# Designing a minibinder for a HEPN domain protein

The target is a HEPN domain-containing protein from Actinomycetes.

Target sequence: MTSWARGREEIIGMLQRRELTQVVADAELAERMLSTARRHLTSAEALAAADPYLAYAALHDAVRKSLAALLQIQGLRATTTGGHLAVQHAARAQFGASMGAILRPVDRIRTTRHESEYPTSSTWIDEDSVRDDLPAATAVVDAAERALHHLSPFVL

Starting binder: SARRRRRRRRRRRAFRRIQRELEREAAEVAREIKAVAEEAESDSDSSSEDEEKIEDLKMELLFILLMLSAFQKAAADSMEEEDREDRR

All structures and changes in binding described here are computed, and none is measured.

## Around the target's Met99 and Arg104

With aspartate in place of Glu52 and glutamine in place of Met67, does the binder hold on as well as the starting design?

No, it is predicted to hold far less well, and no reliable bound structure emerges. The binder's Glu52 has no lasting contact, but Met67 nestles against the target's Met99, Ile102 and Ala143. A polar amide may suit that oily patch poorly, though this trial cannot separate the mutations. The starting design remains the current lead.

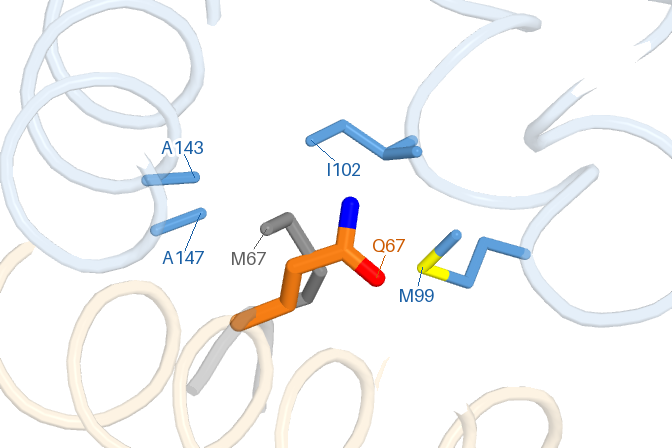
Glutamine in place of Met67, overlaid on the earlier pose near the target's Met99, Ile102, Ala143 and Ala147, with the old side chain gray, the new one orange and target residues blue. Only one of the repeated predictions is pictured each time, with dashes for its possible hydrogen bonds; some don't hold up in repeat predictions, and the text doesn't count them.

What follows from proline in place of Arg17 and isoleucine in place of Leu66?

Probably weaker engagement, so the pair is dropped. Proline gives up Arg17's contact with the target's Arg104, and isoleucine keeps the target's Arg146 while trading His150 for Ala147. The binder's Arg11 also loses its salt bridge to the target's Asp132. Proline lacks the backbone hydrogen-bond donor a helix needs, so it may disturb the first helix.

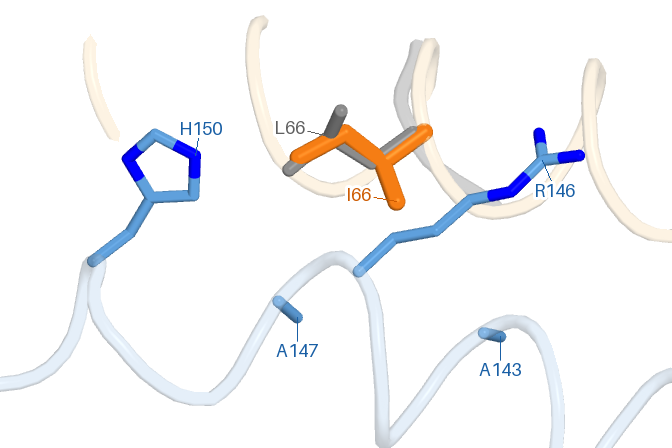
Isoleucine in place of Leu66, beside the target's Ala143, Arg146, Ala147 and His150.

Does binding drop with methionine in place of Arg17?

No, predicted binding holds steady, and the current lead stays. Methionine removes a positive charge from beside the target's positive Arg104, but makes no lasting contact itself. Arg17 therefore seems dispensable, which suggests the previous trial's loss has another source.

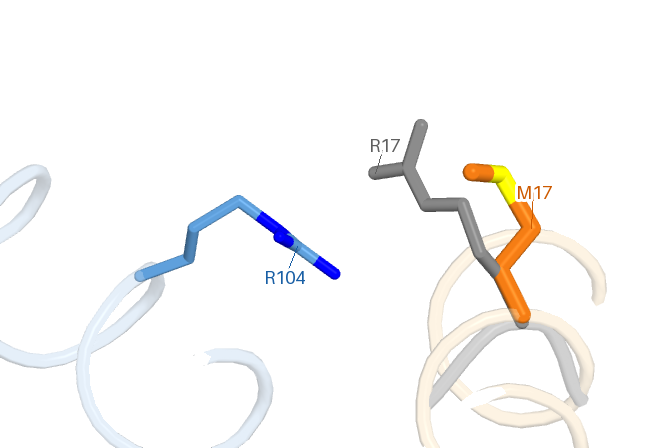
Methionine in place of Arg17, near the target's Arg104.

## Along the target's Ala97 to Pro105 and its N-terminus

Does glutamine in place of Glu25 make the binder less sticky?

Yes, it is predicted to be less sticky, and the mutation is not kept. Glu25 rests against the target's Ser98, whereas glutamine only grazes Ala97 and Ser98. The two side chains are nearly the same size, so the charge may help to seat this one.

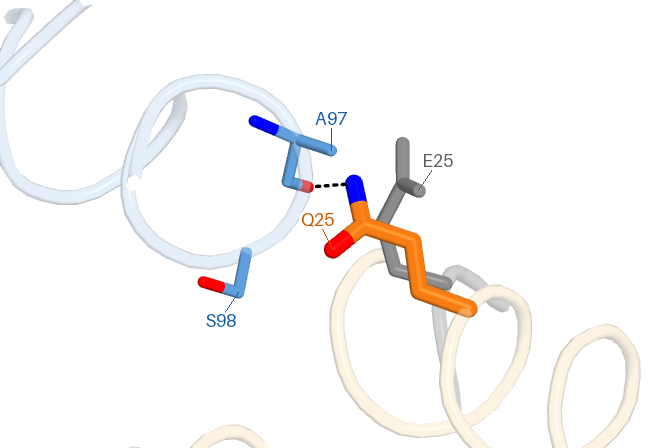
Glutamine in place of Glu25, near the target's Ala97 and Ser98.

Is the hold as good with tyrosine in place of Glu52?

No, the predicted hold is far weaker, with no dependable placement on the target, and the current lead stands. Glu52 has no regular partner on the target, so the contacts do not explain the loss.

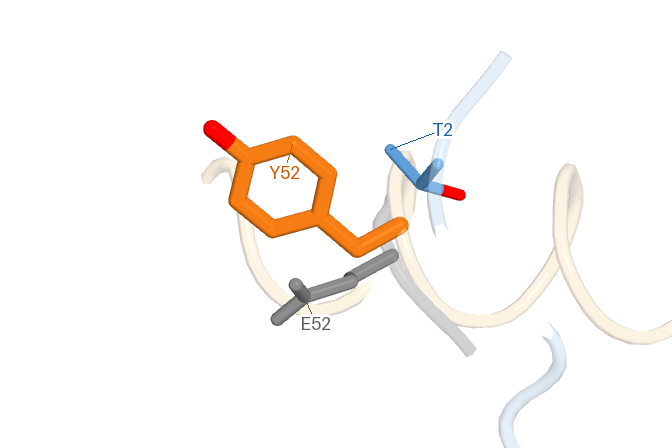
Tyrosine in place of Glu52, shown with the target's Thr2.

What should we expect from leucine in place of Ile18?

Probably much weaker engagement. The variant finds no convincing bound arrangement and is set aside. Ile18 fits against the target's Ala101 and Pro105. Leucine is similarly hydrophobic but branches farther from the backbone, so shape may be what matters here.

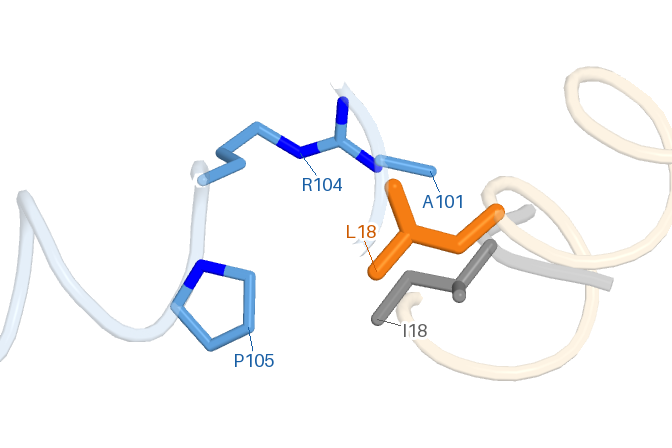
Leucine in place of Ile18, overlaid on the earlier pose by the target's Ala101, Arg104 and Pro105.

Does binding fall with asparagine in place of Glu25 and glutamine in place of Glu60?

Yes, predicted binding falls, and neither is retained. Asparagine exchanges contact with the target's Ser98 for a hydrogen bond to the Ala97 backbone. Glutamine stays against the target's Trp4, but the salt bridge to Arg6 becomes a hydrogen bond. Either lost charge could be responsible, and the result agrees with the earlier amide at position 25.

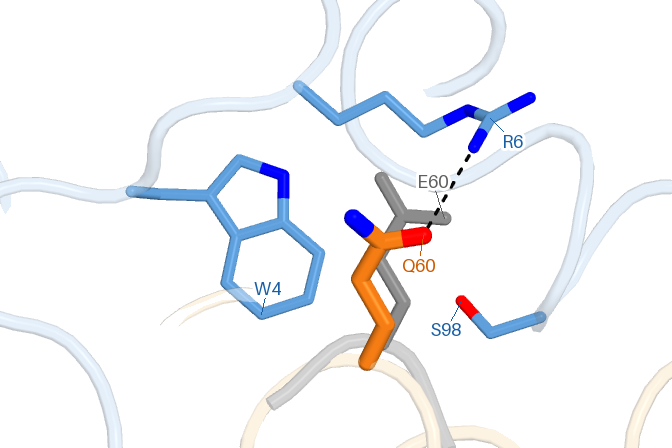
Glutamine in place of Glu60, with the target's Trp4, Arg6 and Ser98.

Is stickiness lost with aspartate in place of both Glu21 and Glu52?

Yes, the modelled binder is less sticky, so the current lead is unchanged. The binder's Asp21 preserves the contact with the target's Ala101 and the salt bridge to Arg104, and Asp52 still has no lasting partner. The contacts offer no explanation, though aspartate generally favors helices less than glutamate. Since Asp52 allows a bound structure here, Gln67 probably contributes to the first trial's larger loss.

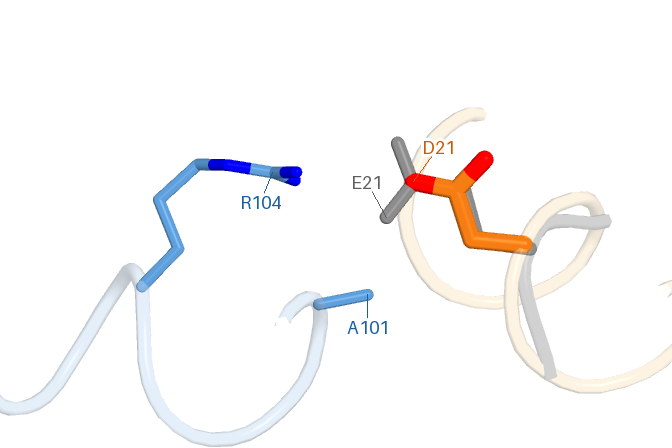
Aspartate in place of Glu21, beside the target's Ala101 and Arg104.

## From the target's Asp128 to His150

Does the binder hold on as well with isoleucine in place of Leu66 alone?

Yes, it is predicted to hold even better, and this variant becomes the current lead. Leucine lies against the target's Arg146 and His150, while isoleucine settles among Ala143, Arg146 and Ala147. The binder's Ala70 also gains contact with the target's Ala139 and leaves Arg146. Branching near the backbone may suit the shallow surface formed by these alanines. In hindsight, proline is the likely liability in the second trial.

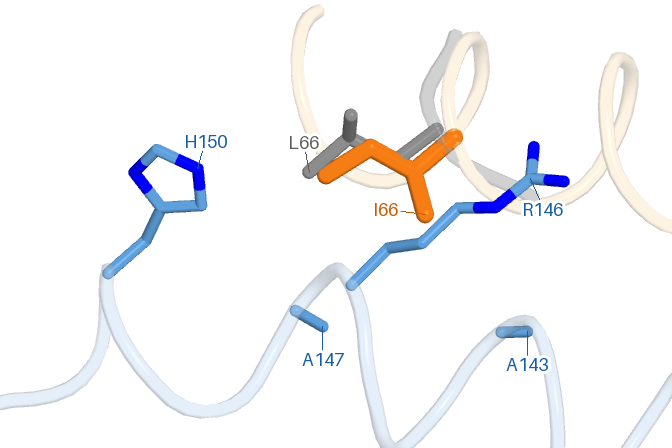
Isoleucine in place of Leu66, with the target's Ala143, Arg146, Ala147 and His150.

How does engagement respond to lysine in place of Arg11 and isoleucine in place of Asp56?

It probably does not change, and the pair is not adopted. Arg11 forms a salt bridge with the target's Asp132, which lysine only brushes. Isoleucine meets the target's Ala5 just as aspartate does. Both mutations may be tolerated, or their effects may cancel.

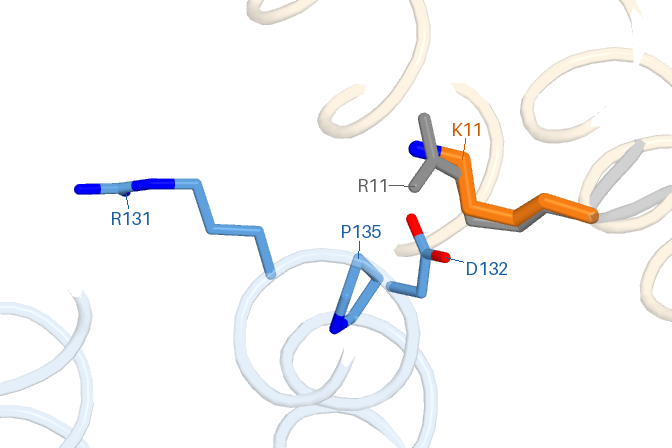
Lysine in place of Arg11, near the target's Arg131, Asp132 and Pro135.

Does binding decline with methionine in place of Arg11 and leucine in place of Phe15?

Yes, computed binding declines, and both are discarded. Methionine touches the target's Asp132 and Pro135 but cannot form a salt bridge. Leucine keeps phenylalanine's contacts with the target's Pro135 and Ala136. The missing charge or the missing ring could matter, as could the binder's Ile66 slipping off the target's Ala143.

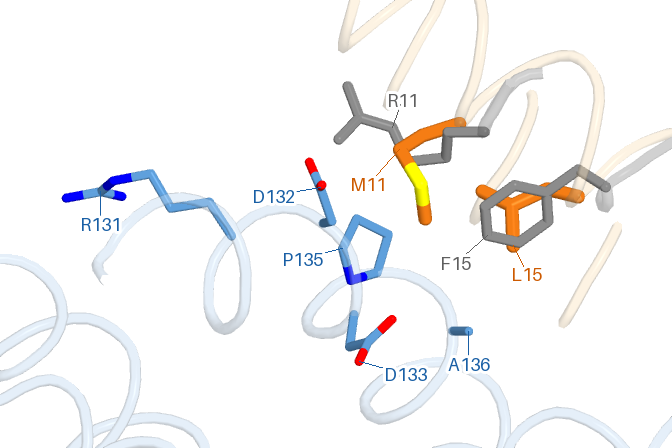
Methionine in place of Arg11 and leucine in place of Phe15, by the target's Arg131, Asp132, Asp133, Pro135 and Ala136.

Is the binder less sticky with lysine in place of Arg7?

Yes, the prediction is less sticky, so Arg7 stays. Arginine forms salt bridges with the target's Asp128 and Asp132, whereas lysine merely rests on Asp128. Arginine's broad charged tip seems better able to span these acids.

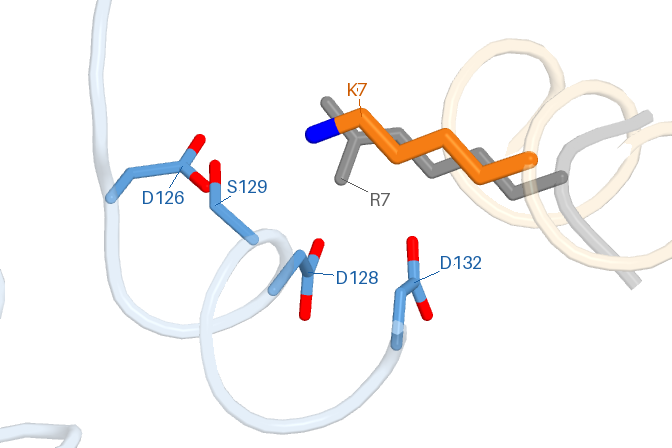
Lysine in place of Arg7, near the target's Asp126, Asp128, Ser129 and Asp132.

Does the hold survive lysine in place of Ala70?

No, it is predicted to weaken sharply, leaving no trustworthy complex, and the current lead is kept. Ala70 sits close against the target's Ala139, Asp142 and Ala143. Although Asp142 offers an opposite charge, there is probably too little room for lysine.

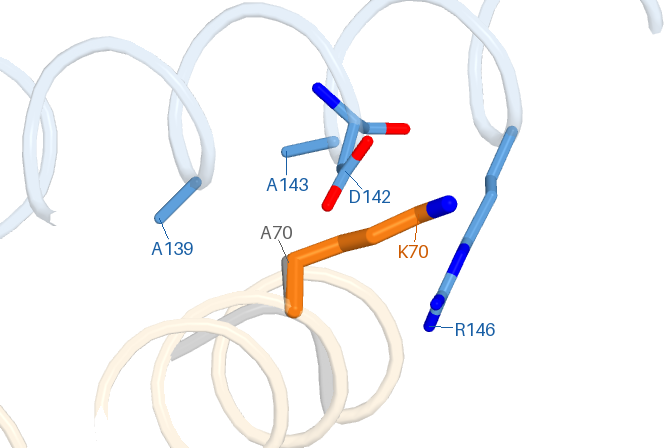
Lysine in place of Ala70, overlaid on the earlier pose against the target's Ala139, Asp142, Ala143 and Arg146.

## Around the target's Trp4 and Ala101

What comes of isoleucine in place of Leu22 and leucine in place of Phe63?

Probably weaker engagement, and neither is carried forward. Position 22 shifts from the target's Ala101 to Ile102. Phe63 fills a pocket lined by the target's Trp4, Phe95, Met99, Ala147, His150 and Leu151, and leucine no longer reaches Phe95 or Leu151. An underfilled pocket is a plausible cause, though the mutation is not tested alone.

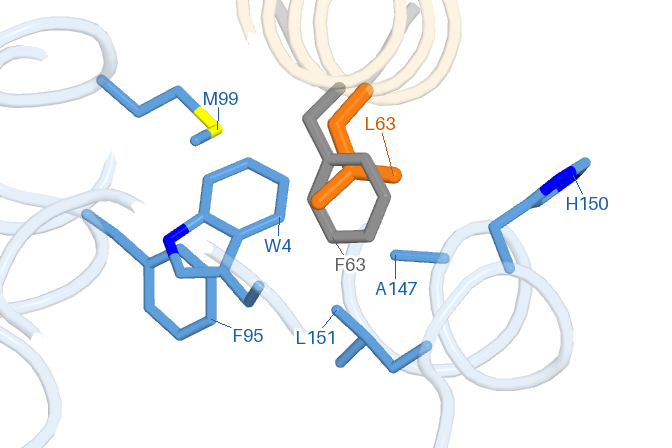
Leucine in place of Phe63, among the target's Trp4, Phe95, Met99, Ala147, His150 and Leu151.

Does binding drop with aspartate in place of both Leu22 and Glu60?

Yes, predicted binding drops steeply, and the current lead remains. The binder's Asp22 scarcely reaches the target's Ala101, which leucine covers. Asp60 retains the salt bridge to the target's Arg6 but exchanges Trp4 for Ser98. A charge on a nonpolar surface and a shortened reach could both contribute.

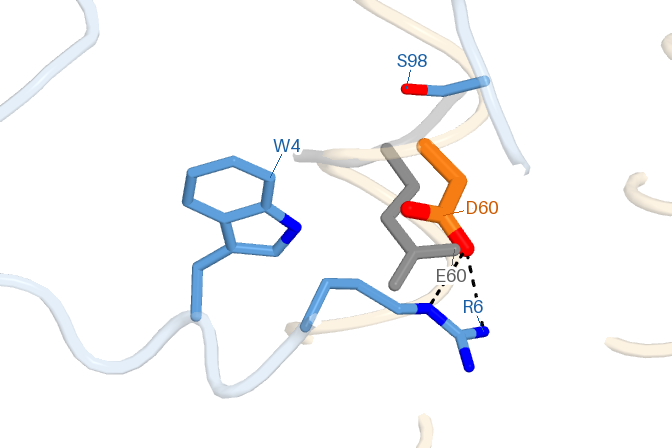
Aspartate in place of Glu60, with the target's Trp4, Arg6 and Ser98.

## The rim, by the target's Glu45, Ala5 and Pro135

Do tyrosine in place of Ser78 and lysine in place of Glu81 make the binder less sticky?

No, it is predicted to become stickier, and both join the current lead. Serine touches just the target's Pro135, while tyrosine spreads over Glu45, Leu134, Pro135 and Thr138 and hydrogen-bonds to Thr138. The binder's Glu81 has no lasting partner, but lysine forms a salt bridge with the target's Glu45. The pair appears to extend the interface, though neither can be credited alone.

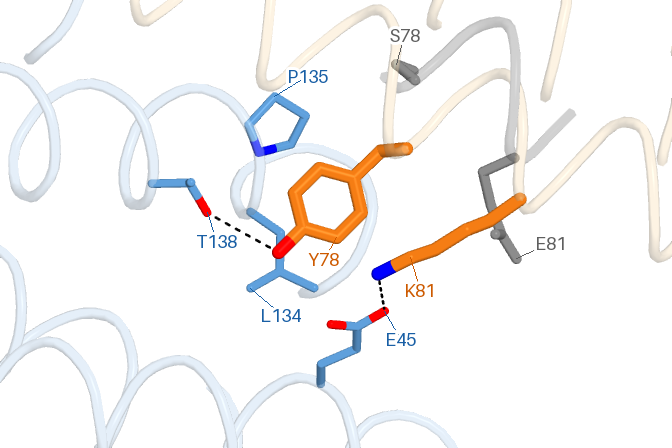
Tyrosine in place of Ser78 and lysine in place of Glu81, with the target's Glu45, Leu134, Pro135 and Thr138.

Is the hold as good with glutamine in place of Asp56?

Yes, the modelled hold is about the same, and Asp56 stays. Both side chains lean on the target's Ala5, suggesting that charge matters little here. Elsewhere, the binder's Glu25 gains hydrogen bonds to the target's Gly100 and Ala101 backbone while some other contacts fade.

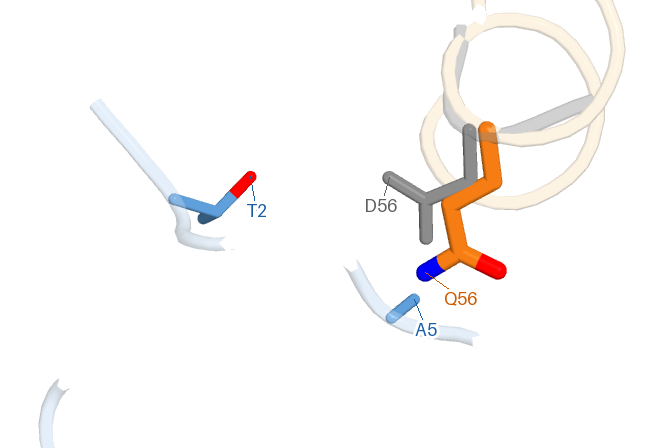
Glutamine in place of Asp56, near the target's Thr2 and Ala5.

What is the consequence of tyrosine in place of Phe15 and aspartate in place of Ser69?

Probably stronger engagement, and both are kept. Tyrosine preserves the ring's contact with the target's Pro135 and adds a hydrogen bond to the Arg131 backbone. Aspartate turns serine's hydrogen bond with the target's Arg146 into a salt bridge. Either could account for the gain. The binder's Glu25 also forms the backbone hydrogen bonds seen in the previous trial, where they come with no net benefit.

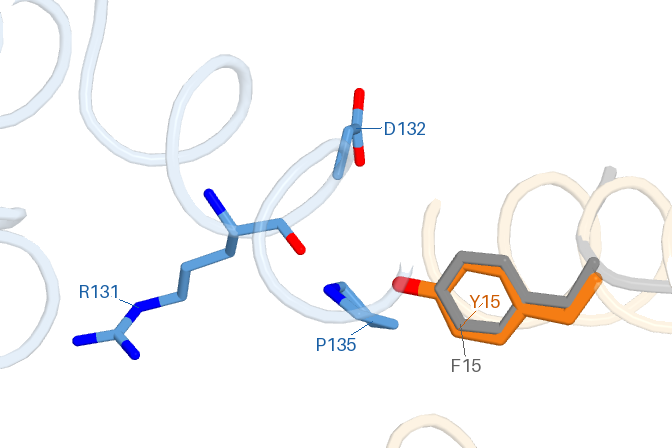
Tyrosine in place of Phe15, beside the target's Arg131, Asp132 and Pro135.

## The whole interface

Which design comes out best?

The last variant does, carrying Tyr15, Ile66, Asp69, Tyr78 and Lys81. It is predicted to bind far better than the starting design, and its interface is modelled with confidence.

Final binder: SARRRRRRRRRRRAYRRIQRELEREAAEVAREIKAVAEEAESDSDSSSEDEEKIEDLKMELLFILIMLDAFQKAAADYMEKEDREDRR

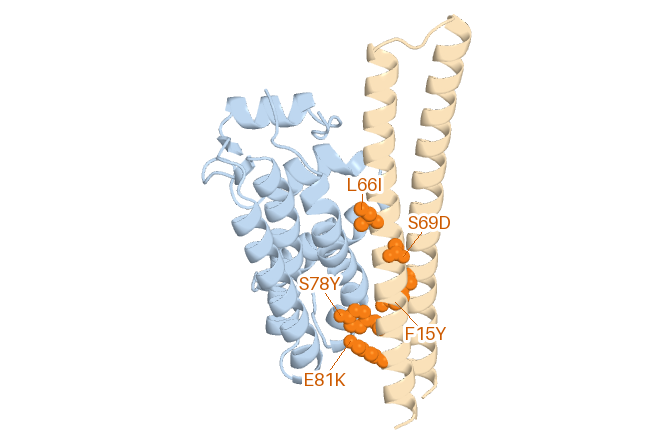
The whole final complex, with the target pale blue, the binder pale orange and the side chains that differ from the start as orange spheres.

What does this target want from a binder?

The predictions favor a closely fitted hydrophobic center. On the binder's second helix, that means Phe63 in the pocket by the target's Trp4, Ile66 over the target's Ala143 and Ala147, nonpolar Met67 and small Ala70. On the first helix, Ile18 and Leu22 are best left as they are.

Around that center, they favor complementary charges: Arg7 and Arg11 toward the target's Asp128 and Asp132, Glu21 toward its Arg104, Glu60 toward its Arg6, Asp69 toward its Arg146 and Lys81 toward its Glu45. Glutamate beats the amides tried at binder position 25, and tyrosines at 15 and 78 offer both ring contact and hydrogen bonding near the target's Pro135. Many of these preferences come from paired mutations, so their individual shares are uncertain.

Binder positions 17 and 56 allow some variation. The predictions argue against proline in the first helix, polar or long charged residues at the close nonpolar contacts, and tyrosine at position 52. They also discourage assuming that a similar side chain is safe, since both leucine at 18 and lysine at 7 weaken modelled binding.